Target: Putative pterin-4-alpha-carbinolamine dehydratase, from Actinomycetota, possibly a single domain of it: MADLIDGGRLAAWTAGRAWAQREGGLEREWTFPDFAAALEFVNAVGGLAEAQGHHPDIHLHDWNRVGLRLRTHSAGGITDHDLELAERVDELQDRPDGAG
Starting antibody Fv, numbered sequentially along each chain shown: VH: QVQLVESGGGVVQPGRSLRLSCAASGFTIKDYNMHWIRQSPGKGLEWVAIIMDVGSFKYYADSVKGRFTISRDNSKNTLYLQMNSLRAEDTAVYYCAKSRQDEFQSDLVADVWGQGTTVTVSS VL: DIQMTQSPSTLSTSVGDRVTITCRASQSISNDLAWYQQKPGKAPKLLIYKASSLESGVPSRFSGSGSGTEFTLTISSLQPDDFATYYCQQYYNLFTFGQGTKLEIK

Backbone model:
């Protein structure tokens, strides 16, 4: 059973980041230049989630907006698994292939 | 005190390359969507490229796709635009710009612009 | 390809006047519209985002309205500092600027 993150540690982690704590989860929202860009991001996040074995709620909505909500259901809150996934999402890289 | 300073502009012949730099201060560049936008007397303001705050997702205007590359070096807090195969129509003042952010989400609209660097492509 | 058309292209007016500039999109952009002010030799300055939200530090005489395809920037009582060129920009599908409206002293 994964342990809930200490409240002080979680507050420190979020203070310098664009992730917000809401109702026992971490949330972040992006707006992309178009639908194709938003979908590309959704697929990239999906790949990270499959590799880690830890899955966010993914909300592609309003055609170019993507919201992520991360939490650990079995723990009833936020664990290190959620922070790790959030950090990988923040570090997600598109490989240079000569195209913009 | 957020500030952006572009450099690297100049006069070059068609077909040549230039790299523009944009030094950022007062904020951490990796946390924001960043733009290049250009302005010419004949065509006005034209968006060129964006690099997203998440990783390095990058998108380009059709007029520059395949020729220009946006990038950043987070350790130097600096944005770049590599411009290859330059054409006369690329002549413009080039601005870098920072997107605004809402409380807990990034936005696409540019709220802080640099003063620009001039690129002239002529023979 | 969303085209943004501003009108008028040039507006001659006097200090104290109420000024209205319009911007029309070729298709609906919801409220994803920004207004910028630019003075000669300077970078554009953000005035309004999301069609009607005033950027911090922008005087309250500036206001924006509209949604869908038609948008308006209003200056309620023109001040000498407001003579500039104004641009709208859509950011609904990629990014497109209007051609600008030059506001000149009469």
């Amino acid at each position: 059973m994964a342990d809930l993150i200490d409240g002080g540690r979680l507050a420190a982690w979020t203070a310098g980041r664009a992730w917000a704590q809401r109702e026992g989860g971490l949330e972040r929202e992006w707006t992309f230049p178009d639908f194709a860009a938003a979908l590309e991001f959704v697929n990239a996040v999906g790949g990270l989630a499959e590799a880690q074995g830890h899955h966010p709620d993914i909300h592609l909505h309003d055609w170019n907006r993507v919201g992520l909500r991360l939490r650990t259901h079995s723990a009833g809150g936020i664990t290190d698994h959620d922070l790790e996934l959030a950090e990988r999402v923040d570090e997600l890289q598109d490989r240079p292939d000569g195209a913009g | 005190q957020v500030q952006l300073v572009e450099s690297g502009g100049g006069v070059v012949q068609p077909g040549r390359s230039l790299r523009l730099s944009c030094a950022a201060s007062g904020f951490t560049i990796k946390d924001y969507n960043m733009h290049w936008i250009r302005q010419s007397p004949g065509k006005g303001l034209e968006w060129v490229a964006i690099i997203m705050d998440v990783g390095s997702f990058k998108y380009y205007a059709d007029s520059v796709k395949g020729r220009f590359t946006i990038s950043r070096d987070n350790s130097k807090n600096t944005l770049y635009l590599q411009m290859n195969s330059l054409r006369a129509e690329d002549t413009a003042v080039y601005y870098c710009a920072k997107s605004r952010q809402d409380e807990f989400q990034s936005d696409l609209v540019a709220d802080v612009w640099g003063q620009g660097t001039t690129v002239t492509v002529s023979s | 390809d969303i085209q943004m058309t501003q009108s008028p292209s040039t507006l001659s007016t006097s200090v104290g006047d109420r000024v209205t500039i319009t911007c029309r999109a070729s298709q609906s952009i919801s409220n994803d519209l920004a207004w910028y002010q630019q003075k000669p030799g300077k970078a554009p300055k953000l005035l309004i985002y999301k069609a009607s939200s005033l950027e911090s530090g922008v005087p309250s005489r500036f206001s924006g309205s509209g949604s869908g395809t038609e948008f308006t920037l209003t200056i309620s009582s023109l001040q000498p500092d407001d003579f500039a060129t104004y641009y709208c920009q859509q950011y609904y599908n990629l990014f497109t600027f209007g051609q600008g409206t030059k506001l000149e002293i009469k």
Every structure and every effect on binding described here is computed from models, not measured in a laboratory.

Problem: The first edit is heavy-chain p.Gly55Leu, in CDR-H2. Gly55 makes only glancing contact with target Asp90, Glu91, Leu92 and Gln93. What does a greasy side chain do here?

Solution: The edit is predicted to be deleterious, so the starting design remains the best design so far. No dependable placement emerges for Leu55, and so no new contact can be credited to it. Glycine has no side chain, and the likely trouble is the bulk that leucine adds.

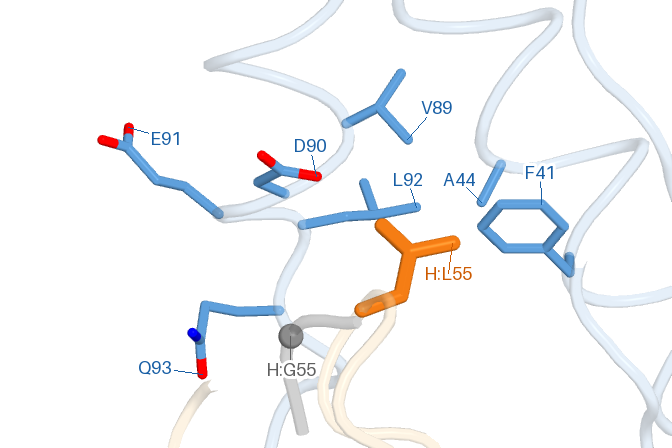
Close-up of heavy-chain p.Gly55Leu, the variant laid onto the earlier design's pose, with the old side chain in gray, the new one in orange and target residues including Leu92 and Gln93 in blue. Only one of the repeated predictions is pictured each time, with dashes for its possible hydrogen bonds; the text goes by what most predictions agree on, which may be fewer bonds.

Problem: The next design carries light-chain p.Tyr92Phe, in CDR-L3. Tyr92 lies against target Trp63. Does losing the hydroxyl matter?

Solution: The predicted effect is neutral, and Tyr92 stays. Phe92 still lies against Trp63, and its backbone now hydrogen-bonds to that residue. Both side chains are aromatic, which probably explains why the exchange costs so little.

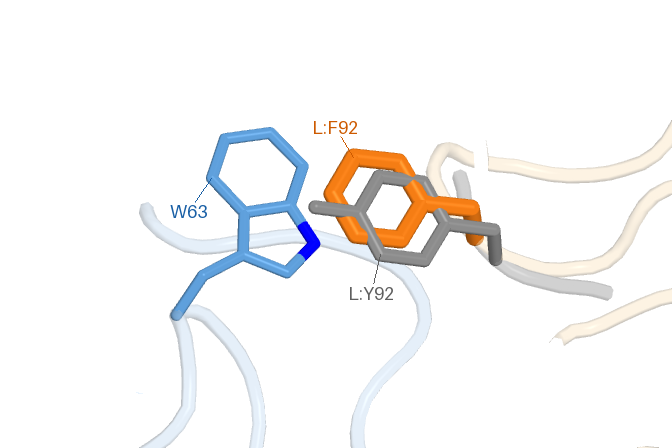
Close-up of light-chain p.Tyr92Phe beside target Trp63.

Problem: Now consider heavy-chain p.Ser56Ala, in CDR-H2. Ser56 only grazes target Leu92, Gln93 and Asp94. Is its hydroxyl worth keeping?

Solution: This edit is expected to enhance affinity and is carried forward. Ala56 shares a backbone-to-backbone hydrogen bond with Leu92, although nearby heavy-chain Val54 loses its contact with target Val89. A small nonpolar side chain may simply suit the surroundings of Leu92 better than a polar one.

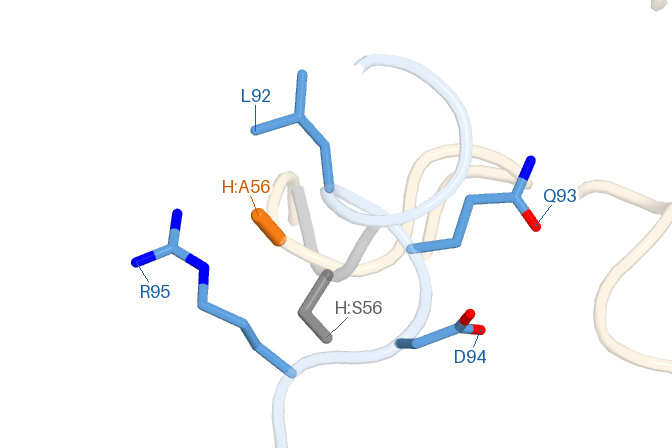
Close-up of heavy-chain p.Ser56Ala near target Leu92, Gln93 and Asp94.

Problem: With Ala56 in place, the edit is heavy-chain p.Tyr59Lys, in CDR-H2. Tyr59 rests against target Pro33 and Ala37 and hydrogen-bonds to target Glu40. Could a positive charge near Glu40 do as well?

Solution: The design is predicted to bind more weakly, and Tyr59 is kept. Lys59 has no reliable modeled position, so a salt bridge with Glu40 cannot be claimed. Lysine lacks the aromatic ring that tyrosine lays against Pro33 and Ala37, a plausible source of the loss.

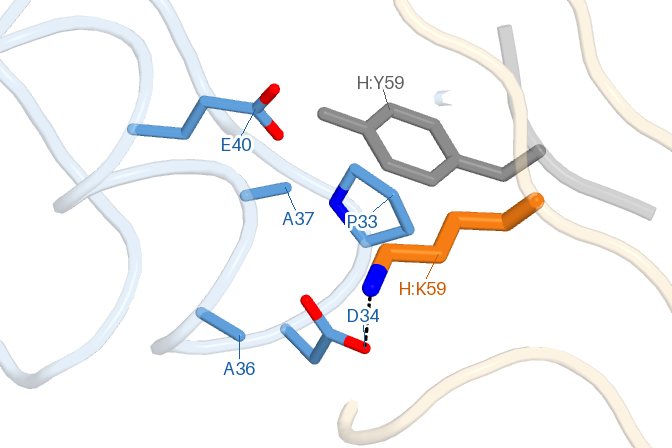
Close-up of heavy-chain p.Tyr59Lys near target Pro33, Ala37 and Glu40.

Problem: Position 56 returns with heavy-chain p.Ala56Met. Ala56 holds the backbone-to-backbone hydrogen bond with target Leu92. Would a longer nonpolar side chain add to it?

Solution: The predicted effect is negative, and Ala56 remains. The model gives Met56 no trustworthy placement. Since methionine is also nonpolar, its greater size is the likelier problem.

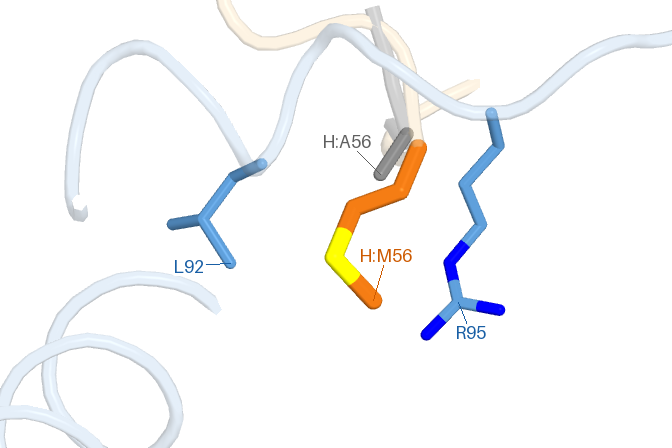
Close-up of heavy-chain p.Ala56Met near target Leu92 and Arg95.

Problem: Next comes light-chain p.Leu94Tyr, in CDR-L3. In the best design so far, Leu94 shares a backbone-to-backbone hydrogen bond with target Pro33. What might an aromatic side chain change?

Solution: The design is predicted to bind far more tightly, and Tyr94 is carried forward. The backbone bond survives, and Tyr94 also lies against Pro33 and target Asp34. Across the interface, heavy-chain Gly55 gains a backbone-to-backbone hydrogen bond with Leu92, and heavy-chain Lys58 a salt bridge with target Asp94. Tyrosine's broad aromatic surface probably helps, but these distant changes may contribute too.

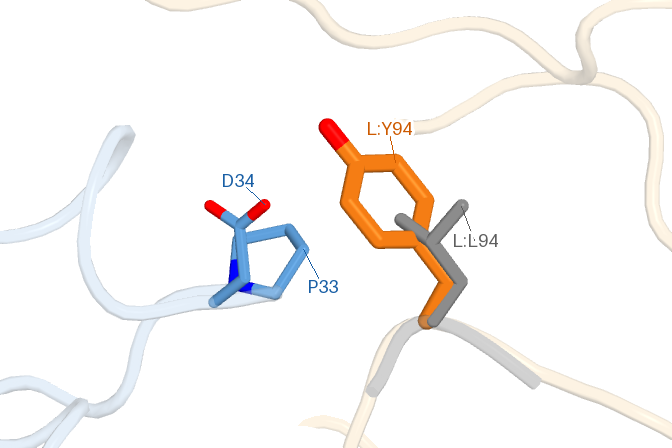
Close-up of light-chain p.Leu94Tyr beside target Pro33 and Asp34.

Problem: The same position is then stripped back by light-chain p.Tyr94Gly. Tyr94 contributes its backbone bond with target Pro33 and its contacts with Pro33 and Asp34. How much rests on the side chain?

Solution: Affinity is expected to be reduced, and Tyr94 stays. Gly94 keeps the backbone bond but not the side-chain contacts, while light-chain Phe95 moves against Pro33. The result suggests that the backbone bond alone is not enough and that the tyrosine side chain matters.

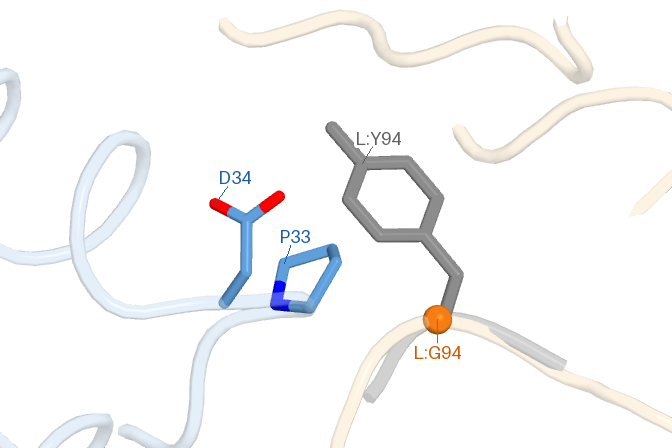
Close-up of light-chain p.Tyr94Gly beside target Pro33 and Asp34.

Problem: Another design tests heavy-chain p.Gly55Glu. Gly55 now shares a backbone-to-backbone hydrogen bond with target Leu92. Can a charged side chain be accommodated?

Solution: The edit is predicted to be deleterious and is not kept. Glu55 merely brushes target Gln93, and Lys58 loses its salt bridge with Asp94. Heavy-chain Val54 does gain contact with target Trp30. A new negative charge near Asp94 is likely unwelcome, on top of the added bulk.

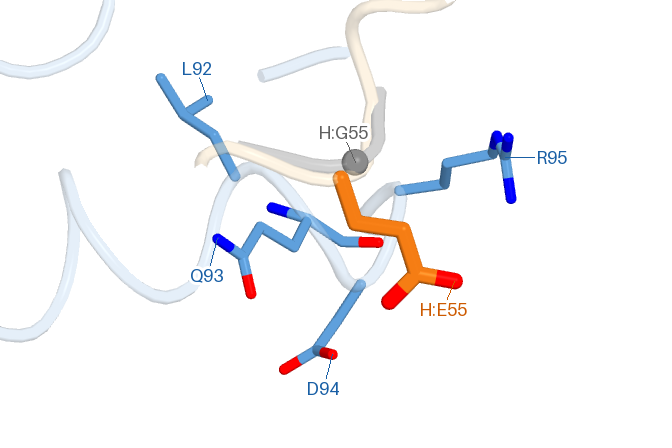
Close-up of heavy-chain p.Gly55Glu near target Leu92, Gln93 and Asp94.

Problem: Light-chain p.Tyr92Ile removes the aromatic ring that lies against target Trp63. Is a ring needed at this position?

Solution: The predicted effect is neutral, so the best design so far is unchanged. Ile92 hydrogen-bonds to Trp63 through its backbone, and the heavy-chain Ser106 side chain gains a hydrogen bond to the backbone of target Thr31. These bonds may offset the lost aromatic contact.

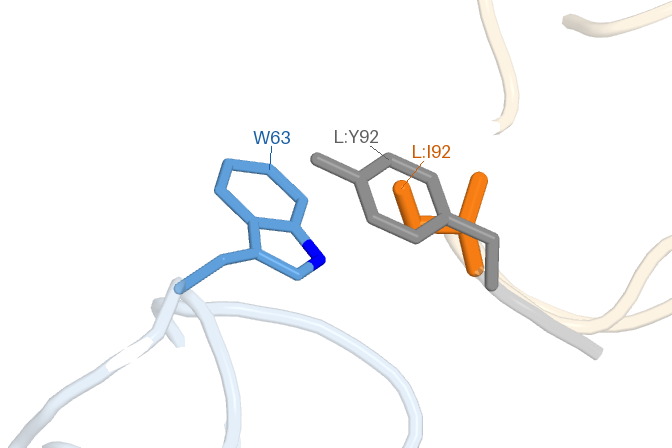
Close-up of light-chain p.Tyr92Ile beside target Trp63.

Problem: Heavy-chain p.Gly55Ala adds the smallest possible side chain where Gly55 bonds, backbone to backbone, with target Leu92. Is that small enough?

Solution: It is predicted to bind more weakly, and Gly55 stays. Ala55 has only slight contact with target Val89, Asp90, Leu92 and Gln93. Contacts from Val54 to Leu92, Lys58 to Asp94 and heavy-chain Gln105 to target Glu29 also disappear. Even a methyl group seems to be more than this spot takes easily.

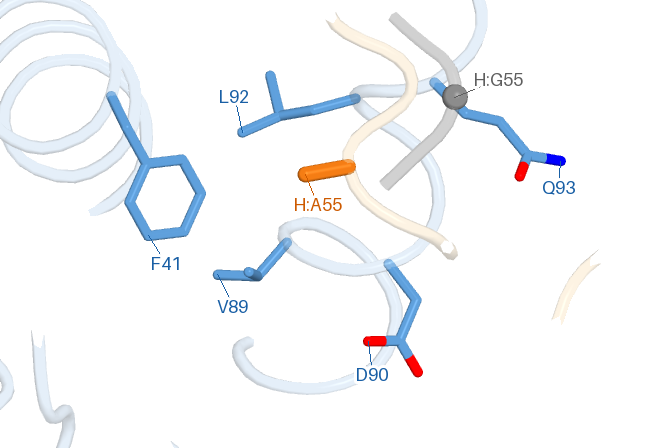
Close-up of heavy-chain p.Gly55Ala, the old binder laid onto the new pose, near target Leu92 and Gln93.

Problem: Attention shifts to CDR-H3 with heavy-chain p.Asp107Thr. Asp107 has no steady contact with the target. Can such a residue still matter?

Solution: The predicted effect is positive, and Thr107 is carried forward. It only skims target Thr31. Around it, heavy-chain Phe104 gains a backbone hydrogen bond to Thr31, and both Phe104 and Gln105 now reach target Arg65, but Phe104 gives up its contacts with target Ala20 and Glu29. These mixed changes do not clearly explain the gain; losing an unpaired negative charge may help.

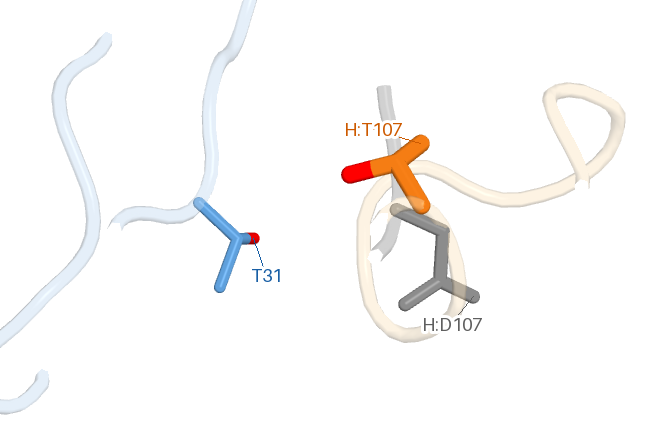
Close-up of heavy-chain p.Asp107Thr near target Thr31.

Problem: Heavy-chain p.Tyr59Trp keeps an aromatic residue where Tyr59 touches target Pro33 and Ala37 and hydrogen-bonds to Glu40. Will a larger ring serve?

Solution: The design is expected to have reduced affinity, and Tyr59 remains. Trp59 lies against target Phe32, Pro33 and Ala37, but the bond to Glu40 is gone, as are hydrogen bonds from Ala56 to Leu92 and from heavy-chain Asp53 and Arg72 to Gln93. Aromatic contact alone appears insufficient here.

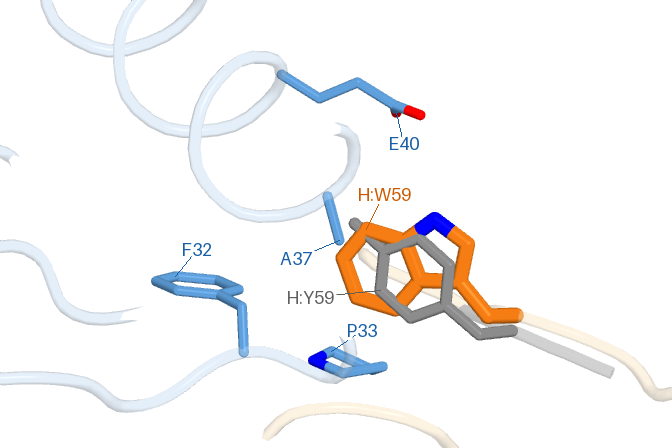
Close-up of heavy-chain p.Tyr59Trp near target Phe32, Pro33, Ala37 and Glu40.

Problem: In CDR-L3, light-chain p.Asn93Tyr replaces a residue that rests against target Trp63. Does a second new tyrosine help, next to Tyr94?

Solution: It is predicted to be deleterious, so Asn93 is retained. Yet Tyr93 touches both Asp34 and Trp63, and Tyr94 gains a hydrogen bond to Asp34. The contacts do not account for the loss.

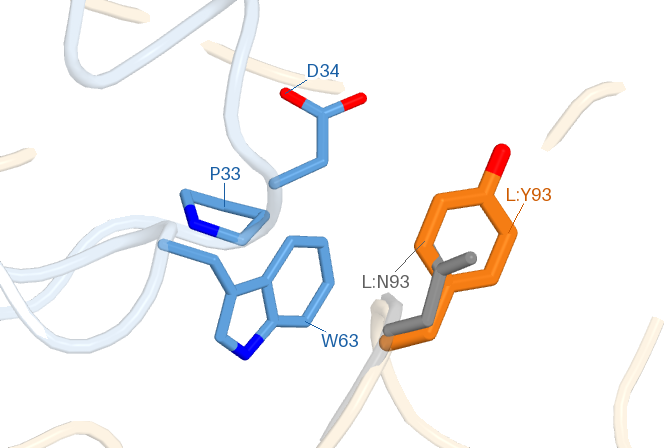
Close-up of light-chain p.Asn93Tyr near target Pro33, Asp34 and Trp63.

Problem: Heavy-chain p.Gln105Val, in CDR-H3, trades a polar side chain lying against target Arg65 for a nonpolar one. What follows?

Solution: The two designs are predicted to bind about equally well, and Gln105 stays. Val105 sits against Glu29 instead. Phe104 loses its contacts with Glu29, Thr31 and Arg65 but gains others with target Ala20, Arg22 and Glu27, so losses and gains may roughly cancel.

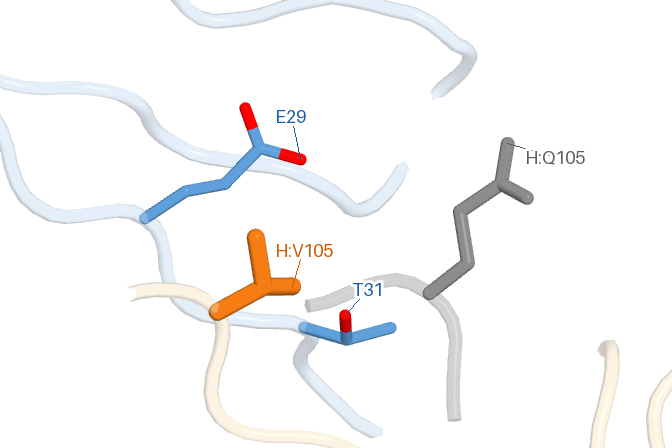
Close-up of heavy-chain p.Gln105Val, the old binder laid onto the new pose, near target Glu29 and Thr31.

Problem: Heavy-chain p.Phe104Leu changes a CDR-H3 residue that touches target Glu29 and Arg65 and hydrogen-bonds to Thr31 through its backbone. Is the aromatic ring essential?

Solution: Again the predicted effect is neutral, and Phe104 is kept. Leu104 retains all of those contacts and adds Trp30 and the Thr31 side of the interface. Another nonpolar side chain seems able to do the same job.

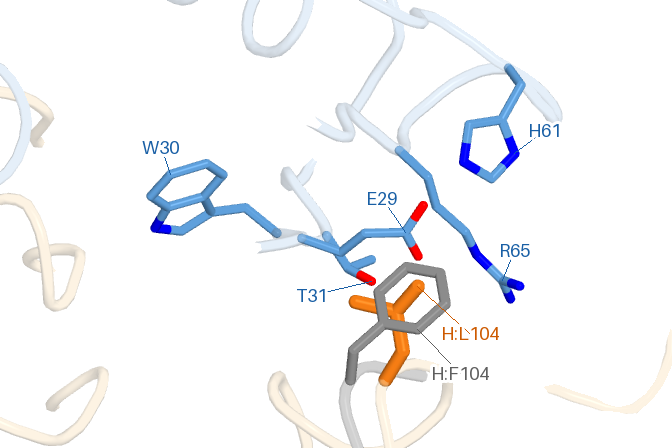
Close-up of heavy-chain p.Phe104Leu near target Glu29, Trp30, Thr31 and Arg65.

Problem: Heavy-chain p.Gly55Leu is tried again, now alongside Ala56, Tyr94 and Thr107. Gly55 currently bonds, backbone to backbone, with Leu92 and also hydrogen-bonds through its backbone to Gln93. Does the new setting change the answer?

Solution: The design is predicted to bind much more weakly, and Gly55 stays. Leu55 once more has no dependable placement. The loss is larger than in the starting design, perhaps because Gly55 now has more hydrogen bonding to lose.

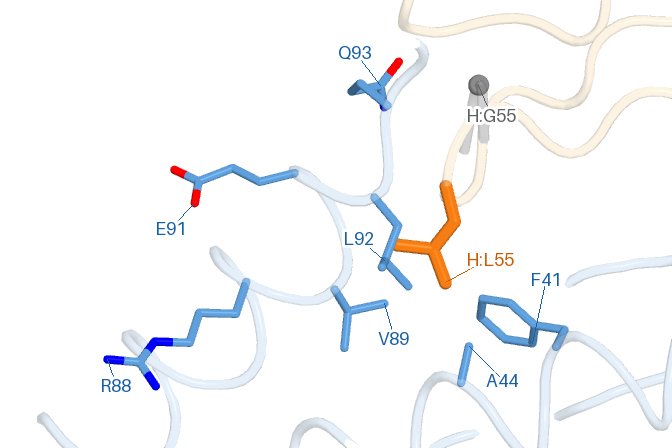
Close-up of heavy-chain p.Gly55Leu, the variant laid onto the earlier design's pose, near target Leu92 and Gln93.

The overall best design carries heavy-chain p.Ser56Ala/p.Asp107Thr and light-chain p.Leu94Tyr. It is predicted to bind far more tightly than the starting design, though confidence in its modeled interface is only moderate.
Final design: VH: QVQLVESGGGVVQPGRSLRLSCAASGFTIKDYNMHWIRQSPGKGLEWVAIIMDVGAFKYYADSVKGRFTISRDNSKNTLYLQMNSLRAEDTAVYYCAKSRQDEFQSTLVADVWGQGTTVTVSS VL: DIQMTQSPSTLSTSVGDRVTITCRASQSISNDLAWYQQKPGKAPKLLIYKASSLESGVPSRFSGSGSGTEFTLTISSLQPDDFATYYCQQYYNYFTFGQGTKLEIK

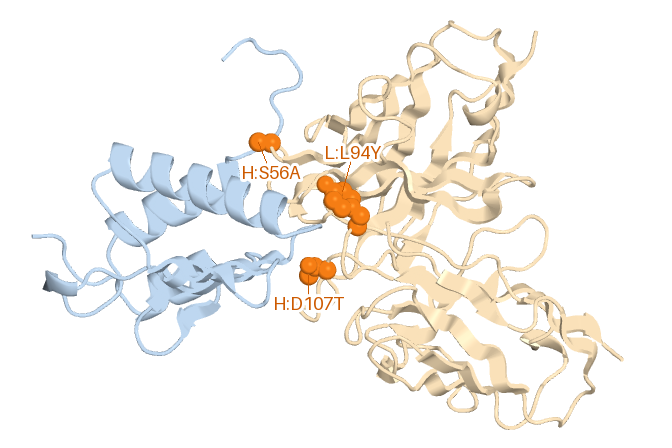
The whole final complex, with the target in pale blue, the binder in pale orange and the side chains that differ from the start as orange spheres.

What does this target want from a binder? The predictions favor a close-fitting CDR-H2 along target Leu92 and Gln93. Heavy-chain position 55 should stay glycine, since alanine, glutamate and leucine all fare worse. Position 56 favors small alanine over serine or methionine. Position 59 favors tyrosine, which combines aromatic contact with a hydrogen bond to Glu40; lysine and tryptophan both lose out. Nearby, Val54 and Phe57 meet nonpolar target residues, while Asp53 and Lys58 pair with the opposite charges of Arg28 and Asp94, though none of these four is tested directly.

On the light chain, position 94 favors tyrosine against Pro33 and Asp34, over both leucine and glycine. Position 93 is better left as asparagine, for reasons the contacts leave open. Position 92 is tolerant: tyrosine, phenylalanine and isoleucine are predicted to be about equal beside Trp63. In CDR-H3, positions 104 and 105 also accept the changes tried, and threonine is favored over aspartate at 107, with the cause uncertain. Above all, the predictions advise against adding bulk at heavy-chain 55 or 56, or giving up the tyrosines at heavy-chain 59 and light-chain 94.